The target is a DUF3806 domain-containing protein from Sphingomonas.

Target sequence: MTIGGLMDSLDIQAQADEFVAYHQDVADVALDYSAASIAHVDALLATLHQQRTDPADVGDLVVGVASYVGEVIRRTLGGVWIDNGDAAASGSIFNPGMRVGSASIRPVDQVCKCIRNGAEDSLSAWYAALAQGAGERAEPSA

Starting nanobody binder, numbered sequentially like the target: DVQLVESGGGLVQPGGSLRLSCAASESIASIFMLAWYRQGPGEQRELVAVIVGNRRTAYADSVKGRFTISRDNAKNMVYLLMSNLRPEDTAVYYCNRLNRGPWGQGTQVTVSS

The two are predicted to dock like this:
């Protein structure tokens, strides 16, 4: 049995780049990896929430959005991808983990929460909380 | 809600080739990632190939260099071109978006001398 091996070989950064390119092509949404761009992704997830979408039915979008927002976090907050998310262990096809300061996060899980719960679990609010924590605990140097 | 129907399987000799097809009931342009999976006798279903967006592909090590995934959004089709087939490739092949949604019936590929 080959558990998660194919997804282990996928370059998360390249997945995010393709998400940007594909959504420029099909939805005319410009994504520039800025913190502000998370609002555009939140708008996409809000639509899925309003449609009462089960995250399990849109796993491709969940992974794509998670790759994108994870890259925003990596680029703007200094986060590090720490695993590739074993599908068997995580109960999903692809659920890589990140470390951001002292926090360990799984962007796929947060995207699913946003789709299920809507604005109360928005990615923008989540990013802001991570940014606050990362700034406070990022470096103990004087 | 998009239904995906696999076809193109069959009996083939080792070293042979097949092209599997996956027809969608509606547009696949909104589907960011499409994948082929397979399940051999007594085995768990495994991810074999994925296409991300229009251009990026990845393959399980066991099929890399022999299999090619592609998509045609205008025709609502996903394909798996399989070449240099081996007995170990014998399986039911399934097409799905990259998630744990409903599975089709699949298409049987049997590689036997």
């Amino acid at each position: 049995m080959t558990i998660g091996g194919l997804m282990d070989s996928l370059d998360i950064q390249a997945q995010a780049d393709e998400f940007v390119a594909y959504h420029q092509d099909v939805a005319d949404v410009a994504l520039d990896y800025s913190a502000a761009s998370i609002a555009h992704v939140d708008a996409l997830l809000a639509t899925l929430h309003q449609q009462r979408t089960d995250p399990a039915d849109v796993g491709d979008l969940v992974v794509g959005v998670a790759s994108y927002v994870g890259e925003v976090i990596r680029r703007t907050l200094g986060g590090v991808w720490i695993d590739n998310g074993d599908a068997a262990a995580s109960g999903s096809i692809f659920n890589p983990g990140m470390r951001v300061g002292s926090a360990s996060i799984r962007p796929v899980d947060q995207v699913c929460k946003c789709i299920r719960n809507g604005a109360e679990d928005s990615l923008s609010a989540w990013y802001a909380a991570l940014a606050q924590g990362a700034g406070e605990r990022a470096e103990p140097s004087a | 809600d998009v239904q995906l129907v696999e076809s193109g399987g069959g009996l083939v000799q080792p070293g042979g080739s097949l092209r599997l097809s996956c027809a969608a009931s509606e547009s696949i342009a909104s589907i960011f990632m499409l994948a082929w999976y397979r399940q051999g006798p007594g085995e768990q279903r495994e991810l074999v190939a994925v296409i991300v967006g229009n251009r990026r592909t990845a393959y399980a090590d066991s099929v890399k260099g022999r299999f090619t995934i592609s998509r045609d959004n205008a025709k609502n089709m996903v394909y798996l071109l399989m070449s240099n087939l081996r007995p170990e490739d014998t399986a039911v092949y399934y097409c799905n978006r990259l998630n744990r949604g409903p599975w089709g019936q699949g298409t049987q590929v049997t590689v036997s001398s």

All structures and binding outcomes here are computed rather than measured, with each outcome judged from a predicted interface.

## Variant 1

The first change is F32->V. In the binder's CDR1, F32 lies against target residues E18, F19, Y22, D60 and G64, and makes a backbone hydrogen bond with D60. The change leaves the binder's predicted hold on the target much looser. No reliable complex emerges, probably because valine is too short to span the helical surface that the ring covers. The starting design remains the template, the best design so far.

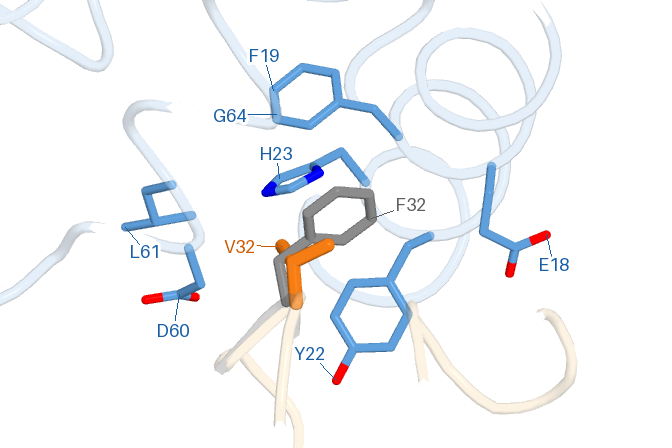
F32->V on the template's pose near target E18, F19, Y22 and D60, with the old side chain gray, the new one orange and target residues blue. Here and below, any dashes link polar atoms that lie close in one sampled model; the text goes by what most predictions agree on, which may be fewer bonds.

## Variant 2

F32->W/R55->Q/L98->I enlarges the ring, neutralizes a CDR2 arginine that forms a salt bridge with target E18, and reshapes a CDR3 leucine resting on target D60. Against the template, it likely loses on binding by a wide margin. The binder finds no convincing position. Tryptophan may be too bulky, but the three changes cannot be separated.

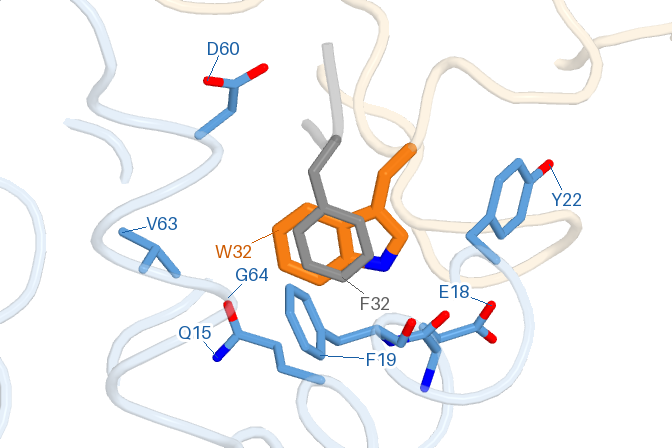
F32->W beside target E18, F19, Y22 and V63.

## Variant 3

F32->N/V52->I replaces the ring with a small polar amide and enlarges a CDR2 valine that touches target E18. This variant is predicted to lose much of its affinity. Its placement is uncertain, and the loss of the ring's broad nonpolar face is a plausible, though not isolated, cause.

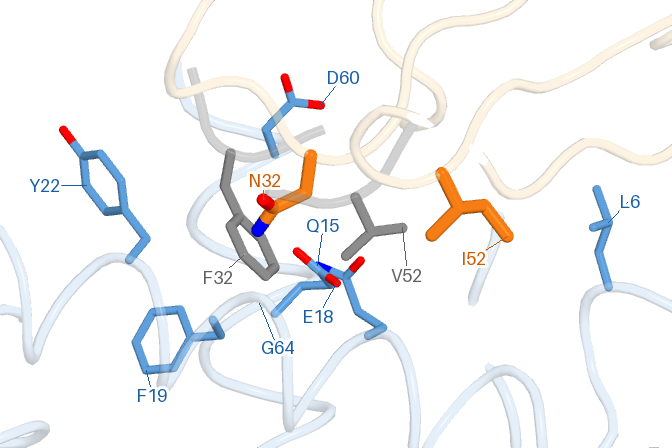
F32->N/V52->I with target L6, E18, F19 and Y22.

## Variant 4

A29->S/L98->Y alters both CDR1 and CDR3. The binder's A29 makes a backbone hydrogen bond with target Y22, while its L98 lies against target D60. Predicted affinity rises relative to the template, and this variant takes its place.

S29 keeps the backbone bond. Y98 still meets D60, but also reaches target V63 and hydrogen bonds to the backbone of target F94. Binder S30 gains a backbone bond with Y22, while binder N54 and R71 lose their contacts with it. Tyrosine's reach and polar tip offer the likeliest explanation, although neither change is tested alone.

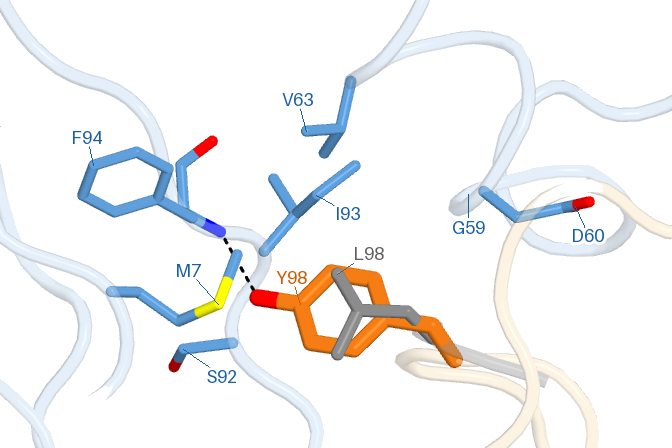
L98->Y among target D60, V63 and F94.

## Variant 5

F32->N now appears by itself, at the ring lying between target F19, Y22 and G64. It leaves the modelled hold far looser than the template's. With no dependable complex here either, asparagine alone is enough to do the damage, presumably because it covers little surface and is costly to strip of water.

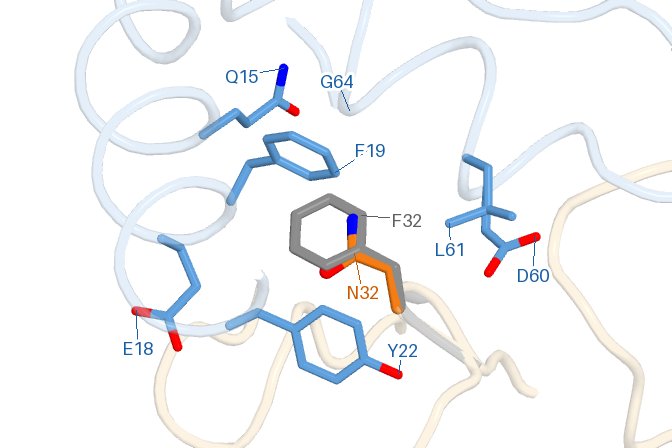
F32->N on the template's pose, near target F19, Y22 and D60.

## Variant 6

F32->L/V50->A exchanges the same ring for a branched hydrocarbon and trims a CDR2 valine that only grazes target L6 and M7. Against the template, the pair likely loses heavily on binding. No clear binding arrangement is found. Leucine may be a poor substitute for a flat ring, though the smaller residue at 50 could contribute.

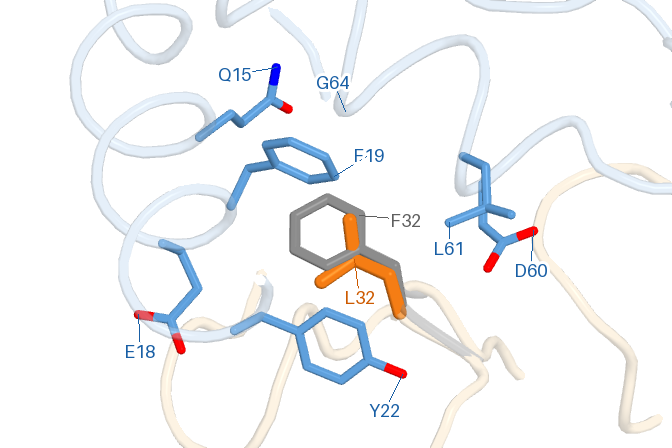
F32->L on the template's pose, near target E18, F19 and G64.

## Variant 7

F32->V returns, this time in the template carrying S29 and Y98, where F32 has its original contacts. The variant again loses a great deal of predicted affinity. It cannot be placed reliably, which suggests that the added CDR3 contacts do not make up for the ring.

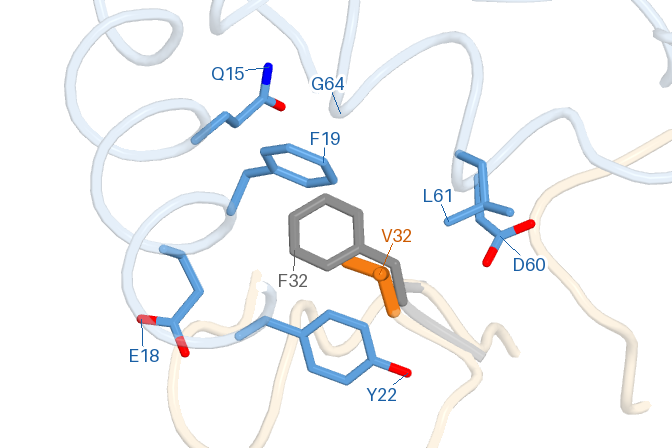
F32->V on the template's pose, with target F19, Y22 and L61.

## Variant 8

M33->R/R56->M/A58->V changes three contact residues. In CDR1, M33 lies against target M7, D60 and V63, with a backbone bond to D60. In CDR2, R56 forms a salt bridge with target D11 and touches A14 and E18, while A58 meets target L6.

Computed affinity falls sharply relative to the template, and no credible complex forms. Arginine might seem a good partner for the acidic D60, but it also brings charge up against the nonpolar M7 and V63. That mismatch is only one of several possible causes.

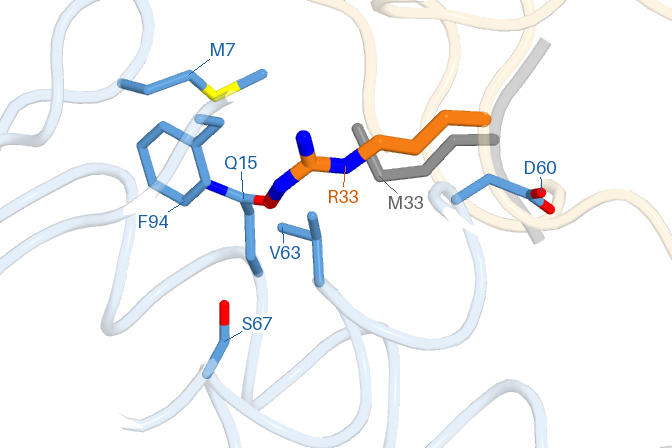
M33->R near target M7, D60 and V63.

## Variant 9

M33->Q/V50->A/G53->D makes the same methionine polar, shortens the binder's valine near target L6, and replaces a CDR2 glycine that just brushes target E18 and Y22. The expected hold on the target becomes much looser. The binder has no well-defined position. Lost nonpolar surface or repulsion between the new aspartate and E18 could each be responsible.

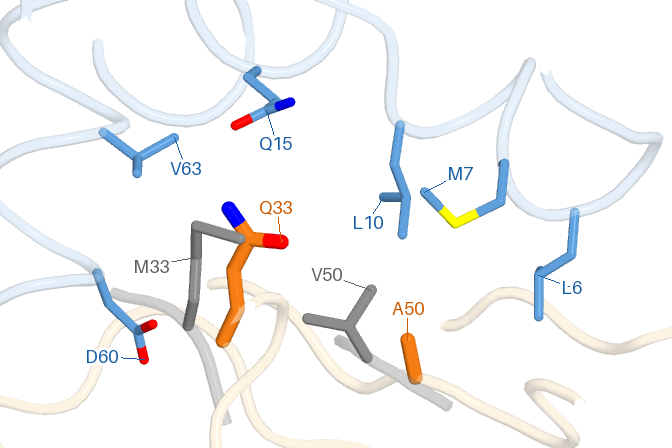
M33->Q/V50->A with target L6, M7, D60 and V63.

## Variant 10

F32->I offers a nonpolar side chain larger than valine to the surface around target F19, Y22 and G64. Against the template, it likely loses badly on binding. Again no trustworthy complex appears. Because this change stands alone, it suggests that the position needs the size and shape of the ring as well as its hydrophobicity.

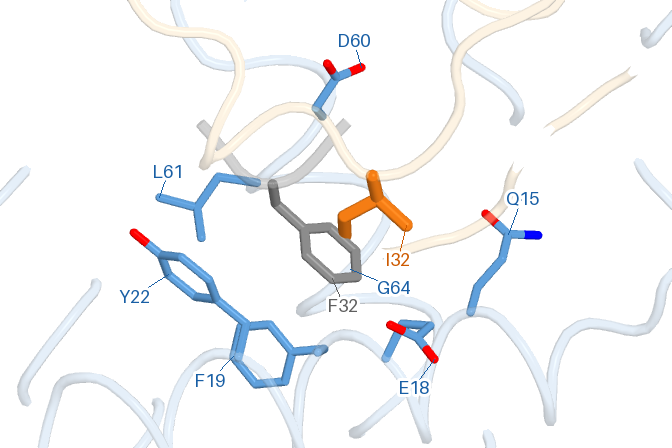
F32->I beside target F19, Y22, D60 and G64.

## Variant 11

N99->A shortens a CDR3 residue that touches I93 in a target loop. The variant gains predicted affinity and becomes the template.

A99 rests on target D57 instead. Its binder neighbors gain main-chain hydrogen bonds, Y98 with target G59 and R100 with target A56, and Y98 also packs against G59. The smaller side chain probably lets CDR3 settle close enough for the two backbones to pair.

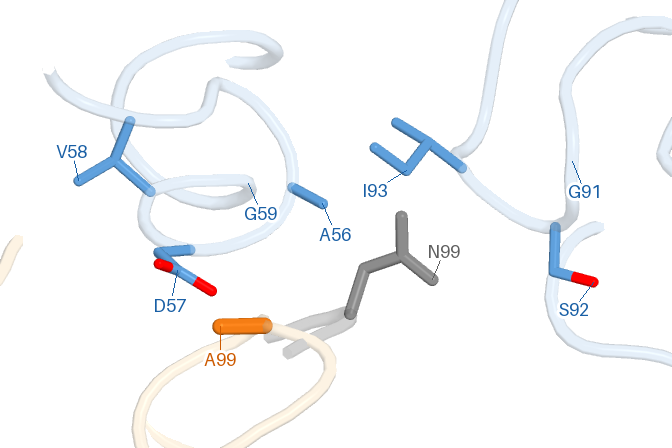
N99->A near target A56, D57, G59 and I93.

## Variant 12

R56->L removes a positive charge from CDR2. In the current template, the arginine lies against target A14 and E18 but no longer forms a salt bridge. Predicted affinity stays about level, so the template is retained.

L56 touches target L10, A14 and Q15, and the binder's contacts around target Y22 rearrange. New nonpolar packing apparently offsets the lost contact with E18, implying that the charge is dispensable.

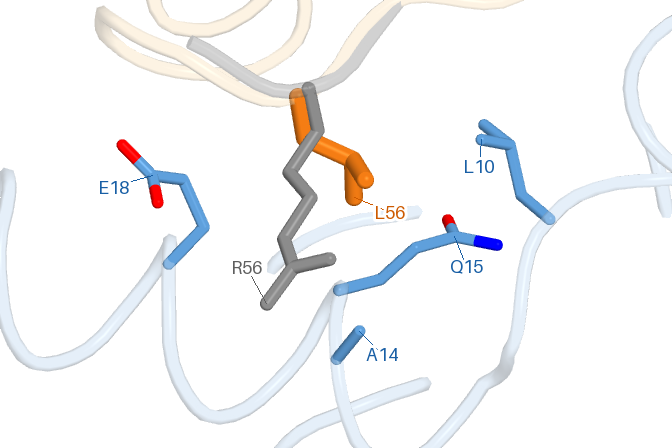
R56->L among target L10, A14, Q15 and E18.

## Variant 13

I31->V/R55->S/R56->L combines that leucine with two further changes. Binder I31 makes only slight contact with target Y22 and D60, and R55 now barely reaches target E18. Together the changes leave the predicted hold tighter, and all three enter the template.

V31 remains peripheral. S55 hydrogen bonds to E18, with both side-chain and backbone bonding, and L56 lies against target L10, A14, Q15 and E18. Binder F32 also gains contact with target H23. Since leucine alone ties, the short, well-placed serine is a plausible source of the gain, but V31 or the combination may matter.

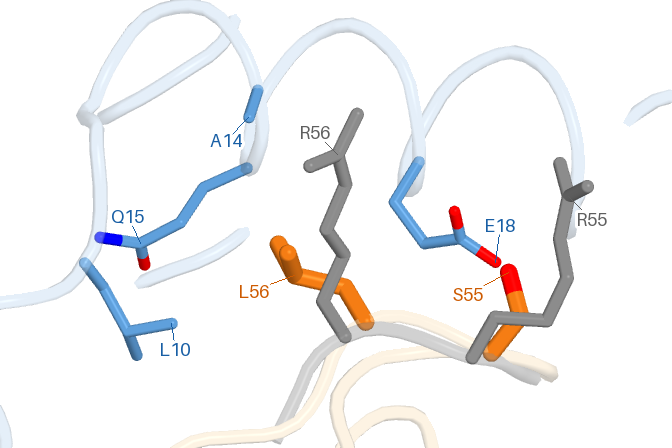
R55->S/R56->L beside target L10, A14, Q15 and E18.

## Variant 14

F32->L/L56->I replaces the ring, whose contacts now extend to target H23, and moves the branch point of the leucine lying on target L10 and A14. Against the template, this likely loses on binding by a large margin. No convincing complex results. That fits the other aliphatic replacements of F32 and says little about isoleucine at 56.

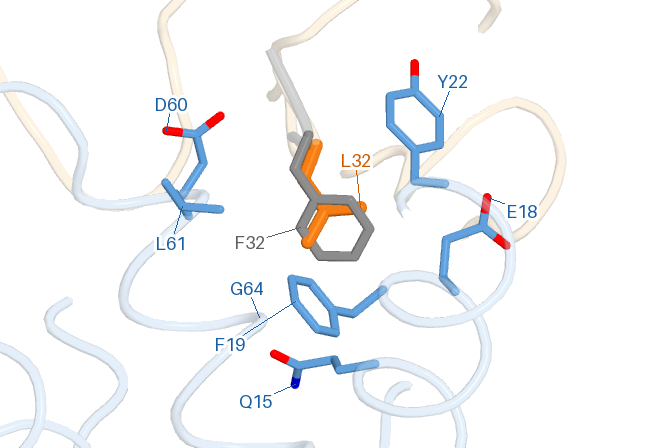
F32->L with target E18, F19, Y22 and D60.

## Variant 15

N54->S/L56->N/Y98->L touches CDR2 and CDR3. Binder N54 makes a backbone bond with target E18 and rests on Y22, and L56 covers the patch around target A14. Binder Y98 meets target M7, D60 and V63 and bonds to the backbones of G59, D60 and F94. The variant suffers a large predicted loss of affinity.

S54 bonds to E18 but leaves Y22, and N56 only skims its patch. L98 keeps the main-chain pairing and touches F94, but gives up the hydrogen bond to it and the packing on M7 and V63. The loss probably reflects thinner packing at several sites.

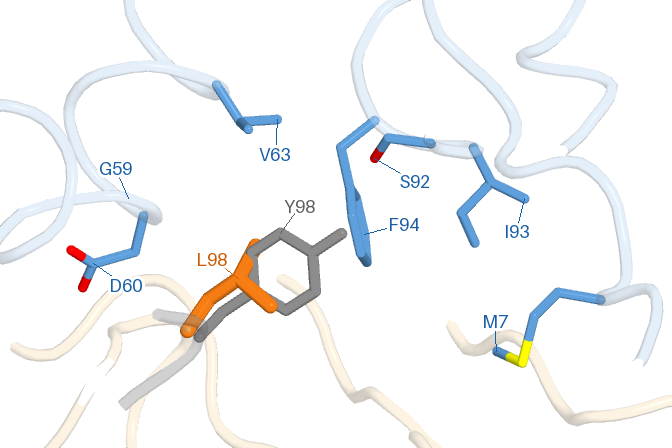
Y98->L among target M7, D60, V63 and F94.

## Variant 16

F32->Y adds a hydroxyl to the ring lying against target E18, F19, Y22, H23, D60 and G64. Modelled affinity stays roughly level, and the template keeps phenylalanine.

Y32 preserves those contacts and adds hydrogen bonds to the backbone of target Q15 and F19, while binder N73 loses its bond with Y22. Keeping the six-membered ring seems to be what counts. The new bonds may only repay the cost of taking the hydroxyl out of water.

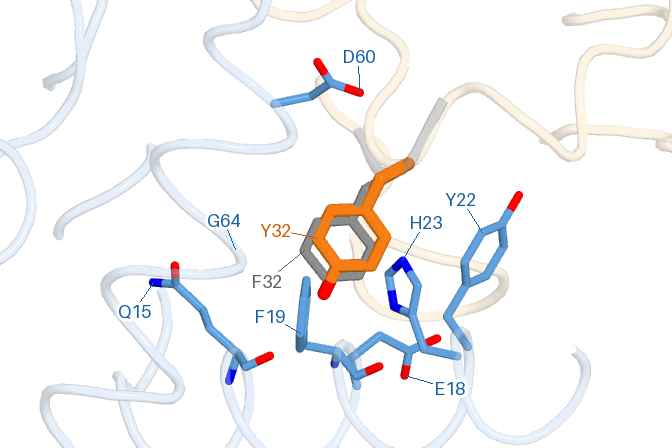
Y32, from F32->Y, beside target Q15, F19, Y22 and H23.

## Variant 17

S30->K/Y59->L/R97->T alters two marginal binder residues, S30 near target Y22 and D60 and Y59 near target L6. It also replaces CDR3's R97, which lies against target V58 and forms a salt bridge with D60. The predicted hold is looser than the template's.

K30 and L59 remain marginal, and T97 hardly reaches D60. Binder F32, S55 and N73 each lose a contact too. The missing salt bridge is the most evident explanation, though it is not isolated.

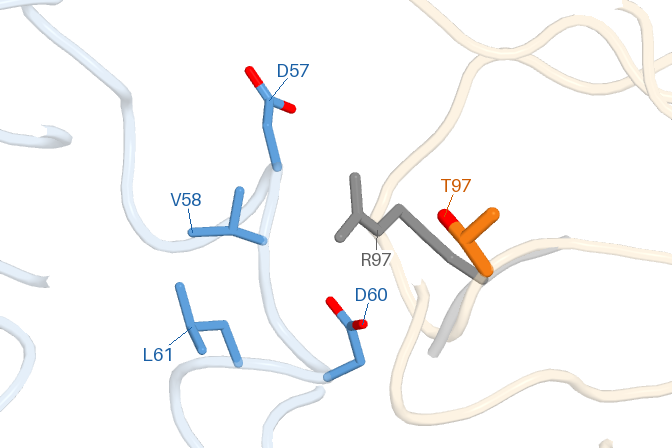
R97->T near target D57, V58 and D60.

## Variant 18

L56->Y puts an aromatic ring where the binder's leucine meets target L10, A14, Q15 and E18. Against the template, it likely loses substantially on binding.

Y56 touches target D11 and bonds to its backbone, but leaves Q15. Binder V52 shifts from E18 to Q15, and S55 loses its backbone bond with E18. The rigid ring may displace CDR2 where leucine or flexible arginine fits, although the contacts do not fully explain so large a drop.

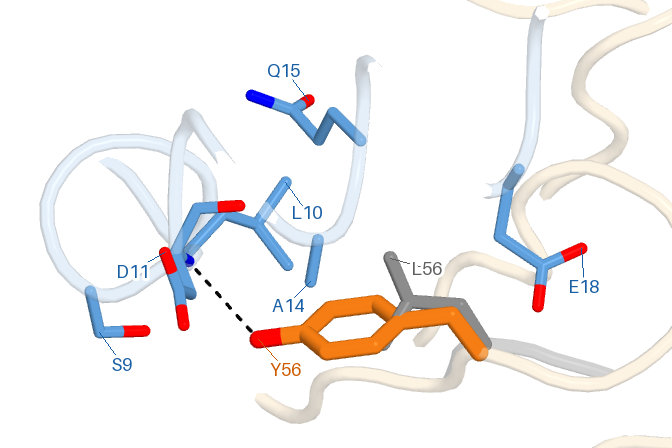
L56->Y among target L10, D11, A14 and E18.

## What the target favors

The best design is variant 13, which carries A29->S/I31->V/R55->S/R56->L/L98->Y/N99->A. It is predicted to bind far better than the start, through a confidently modelled interface.

Final sequence: DVQLVESGGGLVQPGGSLRLSCAASESISSVFMLAWYRQGPGEQRELVAVIVGNSLTAYADSVKGRFTISRDNAKNMVYLLMSNLRPEDTAVYYCNRYARGPWGQGTQVTVSS

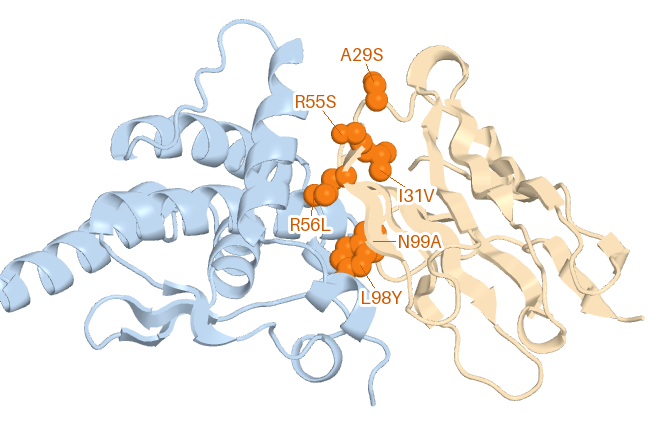
The final complex, with the target pale blue, the binder pale orange and side chains that differ from the start as orange spheres.

Above all, the predictions favor phenylalanine or tyrosine at binder position 32, lying across the target helices that carry F19, Y22 and G64. Beside it, the best design keeps a nonpolar M33 against target M7 and V63, while binder S29, R71 and N73 hydrogen bond to target Y22.

In CDR3, they favor arginine at 97 to pair with target D60, tyrosine at 98 to reach V63 and the F94 backbone, and a small alanine at 99. In CDR2, short polar residues at 54 and 55 suit target E18, and leucine at 56 suits the patch around target L10 and A14, although arginine does about as well in a direct comparison. Nonpolar binder residues L47, V50 and A58 cover target L6.

The clearest things to avoid are valine, isoleucine or asparagine at binder position 32 and tyrosine at 56. Leucine or tryptophan at 32, polar or charged residues at 33, and the removal of R97 also look unfavorable, but only in combination with other changes. Extra hydrogen bonds do not by themselves raise predicted affinity, and appear most useful when the surrounding packing is preserved.